# Binding the active-site face of a clostridial thioredoxin

The surface around the redox-active cysteines of this thioredoxin from Clostridia poses a mixed chemical problem. Nonpolar side chains lie beside exposed backbone groups, with charged residues at the margins. A binder must fit the nonpolar surface while compensating the polar groups for any water it displaces.

The target sequence is: MAITHLKTSEFDQAVNAGEDLVVVDFFATWCGPCKMLSPVVERMAETYKDVHFYKVDIDEEPELAERFRVMSVPTLIYLKKGQVLDKSIGVVSPAEMENTINKLK

The starting design is a 65-residue minibinder: RERIEFYFKNDDEFEEIEEIFEEKFDEFREEIKNNPGVFFFRYKGRRVYFYVEREDDTWFVYYLN

All structures and binding changes described here are computational predictions, not measurements. Each step makes substitutions in the parent, meaning the best design so far.

In the starting model, the binder's second strand forms backbone hydrogen bonds with target M71 and V73. Its first helix and the following loop lie near target I89 to V91, while its third strand reaches target W30, P33, I58 and D59.

## The second and third strands

With F39H+Y51I, the binder is predicted to bind far less tightly. In the parent, F39 on the second strand rests against target M71, and Y51 on the third covers target P33. The variant cannot be placed reliably on the target, so its contacts are unknown. Weaker nonpolar packing or a disturbed binder sheet could be responsible, and neither substitution can be singled out. The starting design remains the parent.

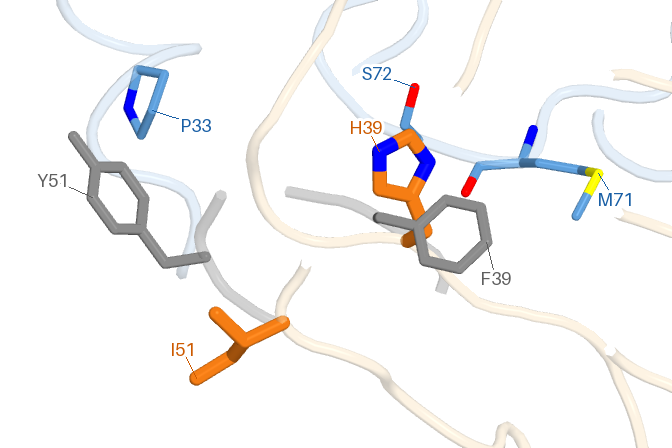
F39H+Y51I near target P33, M71 and S72, with old side chains in gray, new ones in orange and target residues in blue. Here and below, any dashes link polar atoms that lie close in one sampled model; the discussion ignores those that don't recur across predictions.

In the presence of F40G+Y49R, predicted binding is greatly diminished, and the pair is discarded. Binder F40 normally nestles among target I58, V70, M71 and S72 and pairs its backbone with M71, while binder Y49 lies against target W30. Again, no dependable arrangement emerges. Glycine removes a large ring and may loosen the strand, but the exchange of tyrosine for charged arginine could also contribute.

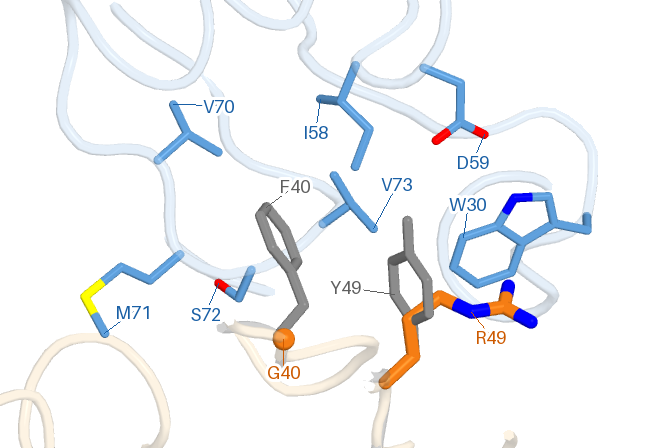
F40G+Y49R, overlaid on the parent's pose, with target W30, I58, D59 and V70 to V73.

The G37F variant is modelled as a much tighter binder than its parent. Glycine at this second-strand position only grazes target P33, V73 and P74, whereas phenylalanine lies against target I89 and G90. Because target G90 has no side chain, it plausibly leaves room for a flat ring to settle beside the isoleucine. Elsewhere, binder F28 reaches target M71, and binder N34 meets target V91 and hydrogen bonds to E96, although binder V38 leaves target P33. G37F is carried forward.

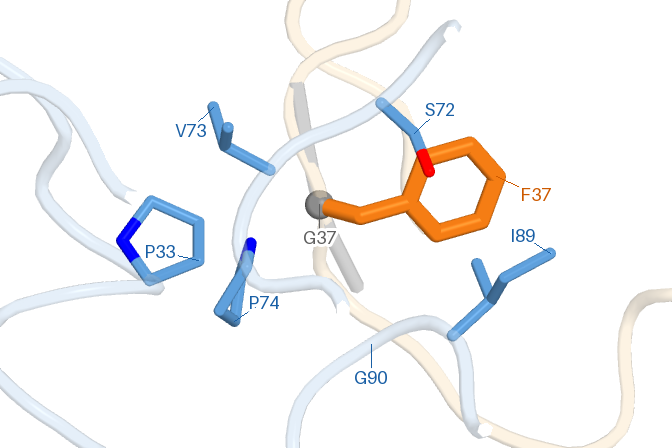
G37F among target P33, V73, P74, I89 and G90.

## The loop and its flanking residues

After P36G, the binder is expected to lose affinity relative to the new parent. Binder P36, in the loop before the second strand, contacts target P33 and V91 and shares a backbone hydrogen bond with V91. Glycine keeps only glancing contacts, and neighboring F37 loses touch with target G90. Proline probably supplies both nonpolar surface and a restrained backbone, and it is retained.

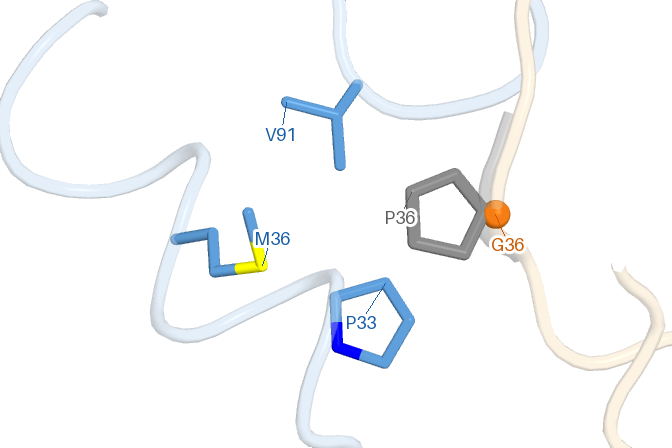
P36G beside target P33, M36 and V91.

The computed effect of N35L+V38E is strongly unfavorable, leaving the parent unchanged. Binder position 35 only brushes target V91 with either side chain. Binder V38 sits against target W30 and V73; glutamate keeps the backbone bond to V73 but lies along target W30, C31 and P33, hydrogen bonding to the G32 backbone. Hydrogen bonds from binder N34 to target E96 and from binder R47 to target I58 disappear. Partly burying a carboxylate may cost more than the new contacts repay, though the leucine's role is not isolated.

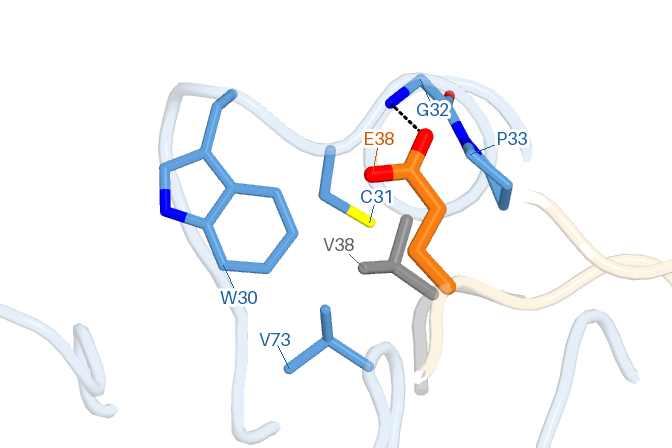
V38E with target W30, C31, G32, P33 and V73.

With F28I, the binder is predicted to bind about as tightly as before. On the first helix, F28 touches target M71, S72 and I89, while isoleucine scarcely reaches M71 and I89. Binder I32 and F37 gain contacts with target I89 and S72, respectively, which may compensate for the missing ring. The parent keeps F28.

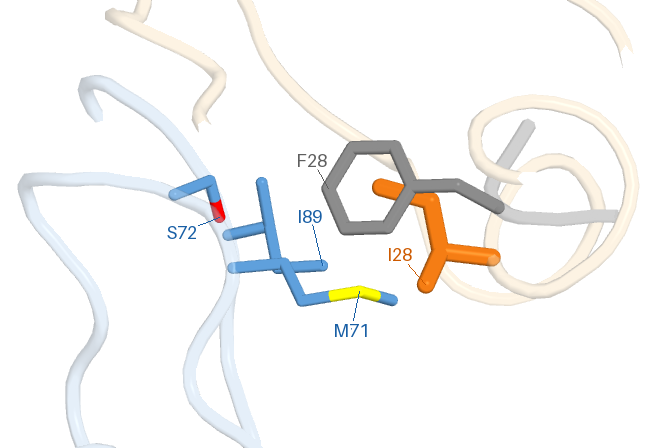
F28I facing target M71, S72 and I89.

In the presence of P36V, modelled binding is diminished, and the substitution is dropped. Valine preserves the contact with target P33 but loses both the packing and the backbone bond with target V91. Binder N34 also switches its hydrogen bond from target E96 to the I89 backbone. A nonpolar side chain of similar size thus seems insufficient, which suggests that proline helps to shape the loop.

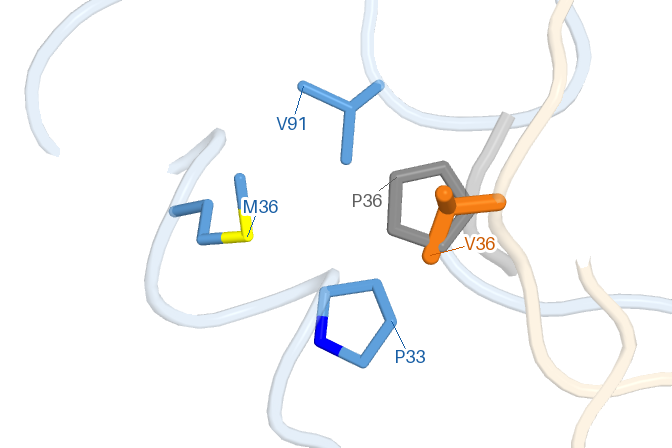
P36V near target P33, M36 and V91.

The P36Y variant is computed to be a looser binder than the parent. Tyrosine reaches target P33 and M36 but gives up proline's interactions with target V91. Binder F37 loses target I89, and binder N34 loses target V92 and E96, despite new hydrogen bonds elsewhere. Small, branched and aromatic replacements have all lost the backbone bond to target V91 in this parent, consistent with a geometric role for proline, which stays.

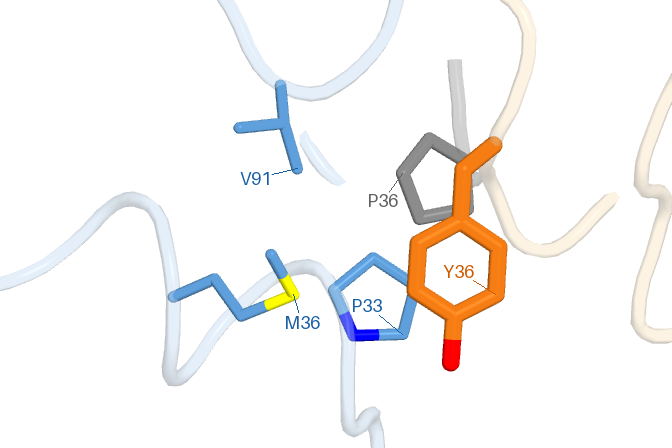
P36Y alongside target P33, M36 and V91.

After N34G+N35S, the binder is expected to show a large gain in affinity. In the parent, N34 contacts target G90, V91 and V92 and hydrogen bonds to E96, while N35 hardly engages target V91. These interactions give way to backbone pairing, of binder G34 with target I89 and binder S35 with target V91. Glycine's conformational freedom and serine's small size may let the loop align with the target's exposed backbone, although their contributions cannot be separated.

The helix adjusts too: binder E27 forms a salt bridge with target R69, binder K24 approaches that same positive charge, and binder E31 trades its salt bridge to target K87 for packing. Both substitutions join G37F in the parent.

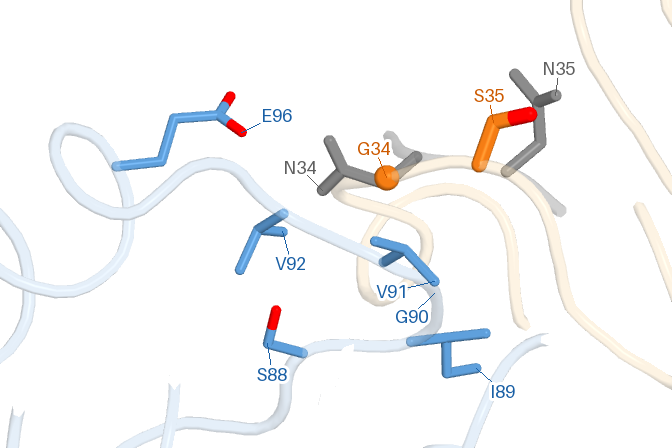
N34G+N35S along target S88 to V92, with E96 also shown.

## The first helix and the charged rim

F28V+R47F is predicted to be roughly neutral for binding. At binder position 28, valine retains target I89 but loses M71. On the third strand, R47 forms a salt bridge with target D59, whereas phenylalanine finds no lasting partner. That bridge may be worth little because water competes well for exposed charges. The pair is not adopted.

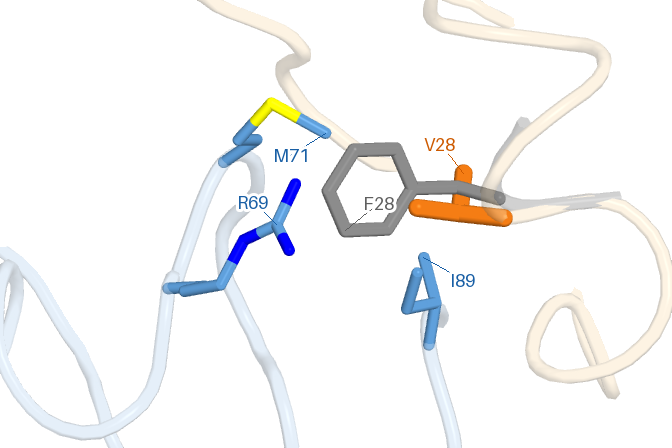
F28V with target R69, M71 and I89.

With E31N+K33R, the modelled binder holds the target about as tightly, and the parent stands. Like glutamate, binder N31 contacts target K87 and I89 and pairs with the I89 backbone; it also adds a hydrogen bond to the K87 backbone. Binder R33 loses lysine's bond to that backbone but preserves the salt bridge to target D86, the contact with S88 and the backbone bond to I89. This near-even exchange probably accounts for the result.

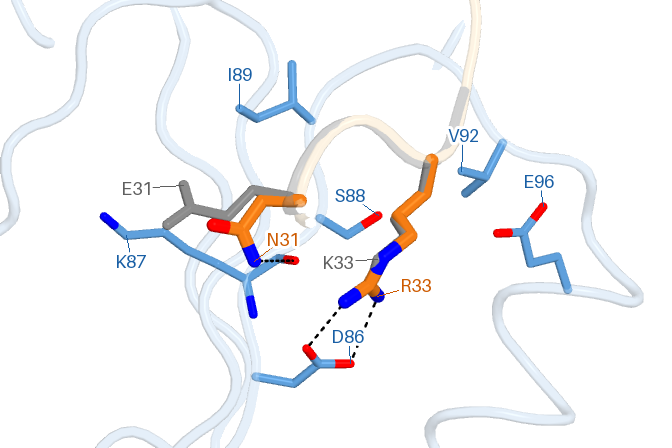
E31N+K33R beside target D86, K87, S88 and I89.

In the presence of K33R+Y51E, predicted binding is essentially unaffected. Arginine here reproduces all of lysine's interactions with target D86 to I89. Glutamate at binder position 51 largely gives up tyrosine's contact with target P33, suggesting that this ring is dispensable in the present parent. Neither substitution is kept.

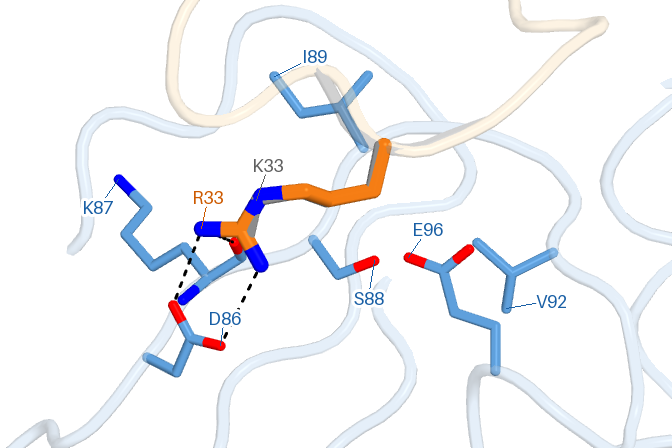
K33R against target D86 to I89.

The E27V+F28L variant is computed to be on par with the parent, which it does not replace. Valine removes the salt bridge to target R69, while leucine maintains phenylalanine's contacts with target M71 and I89. Binder K24 also ceases to lie near target R69, so the loss of a repulsion may offset the loss of an attraction.

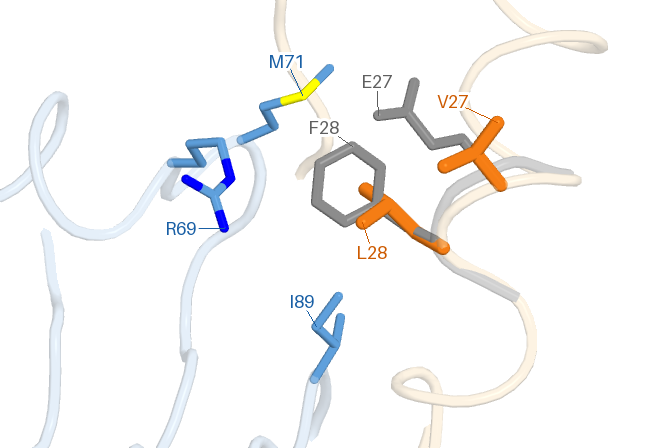
E27V+F28L opposite target R69, M71 and I89.

## The passage from helix to second strand

After K33R+P36G, the binder is expected to lose affinity, and the pair is set aside. Arginine keeps most of lysine's interactions, except the hydrogen bond to the target K87 backbone. Glycine retains the backbone bond to target V91 but loses proline's packing against target P33, M36 and V91, and binder V38 also leaves target P33. Since K33R is tolerated in other pairings, glycine is the likelier cause.

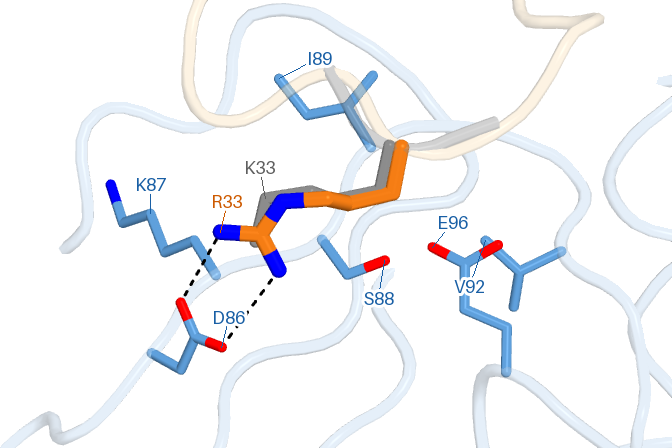
K33R near target D86, K87, S88 and I89.

The predicted effect of E31N+P36G is strongly unfavorable. Binder N31 still touches target I89 but lacks glutamate's backbone bond to it and contact with target K87. Binder G36 again keeps only its backbone bond to target V91, and the bridge between binder E27 and target R69 is lost. A more flexible loop may hold the end of the helix less securely. The parent is retained.

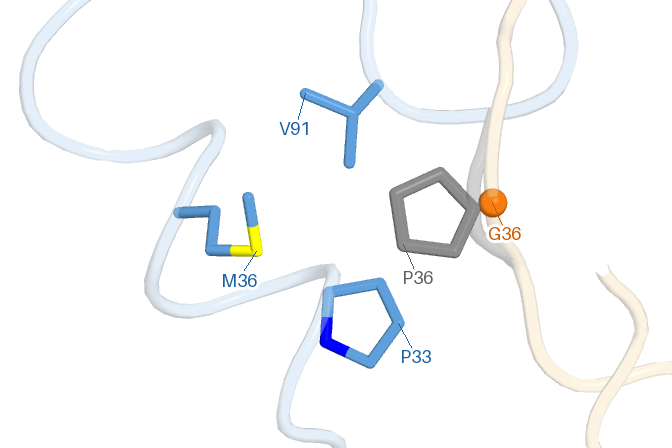
P36G with target P33, M36 and V91.

With P36G alone, the binder is predicted to bind far less tightly, so proline remains. The backbone bond to target V91 survives, but packing against target P33, M36 and V91 does not. Binder E31 gains a salt bridge to target K87, while binder E27 and F39 lose target R69 and S72, respectively. Glycine therefore suffices for a large predicted loss, implying that proline contributes more than backbone pairing. The contacts do not clearly explain why the loss is smaller alongside K33R.

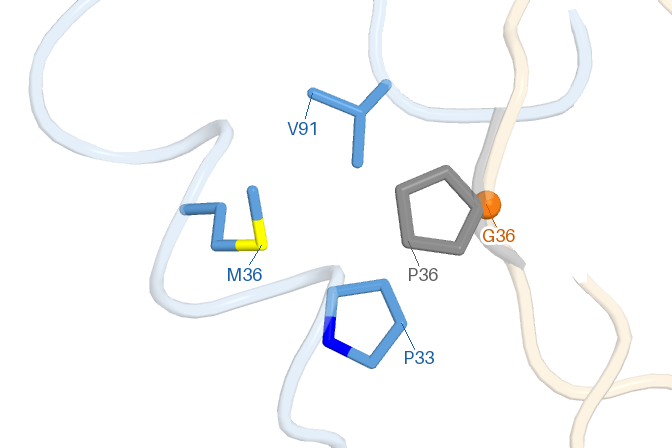
P36G facing target P33, M36 and V91.

## The interface as a whole

The best design carries N34G+N35S+G37F and is predicted to bind far more tightly than the start. Its sequence is: RERIEFYFKNDDEFEEIEEIFEEKFDEFREEIKGSPFVFFFRYKGRRVYFYVEREDDTWFVYYLN

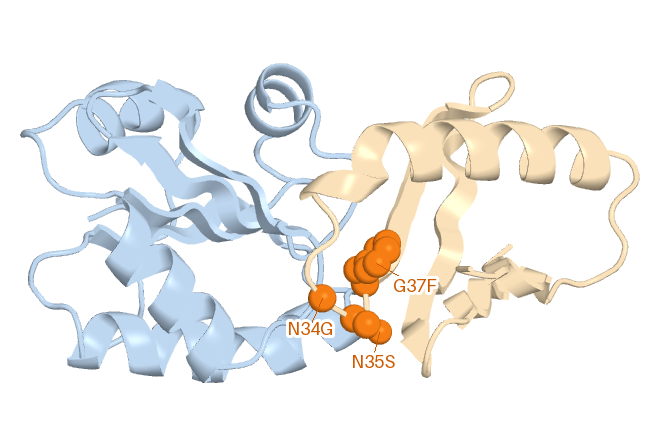
The final complex, with the target in pale blue, the binder in pale orange and the side chains changed by N34G+N35S+G37F as orange spheres.

The predictions favor a binder that pairs its backbone with target I89 and V91 through the loop, and with target M71 and V73 through the second strand, surrounding these bonds with nonpolar packing. Binder positions 34 to 40 form this core. The preferred residues are glycine and serine together at 34 and 35, proline at 36, and phenylalanine at 37 against target I89 and G90. Nonpolar V38 and aromatic F39, F40 and Y49 are also worth preserving in the binder, although that evidence comes only from paired substitutions.

The rim appears more permissive. Binder position 28 accepts smaller nonpolar side chains, and the salt bridges to target D59 and R69 are each lost in variants with little predicted change. The models argue against replacing binder P36 and, less certainly, against placing a carboxylate at position 38 or stripping the second strand of its phenylalanines.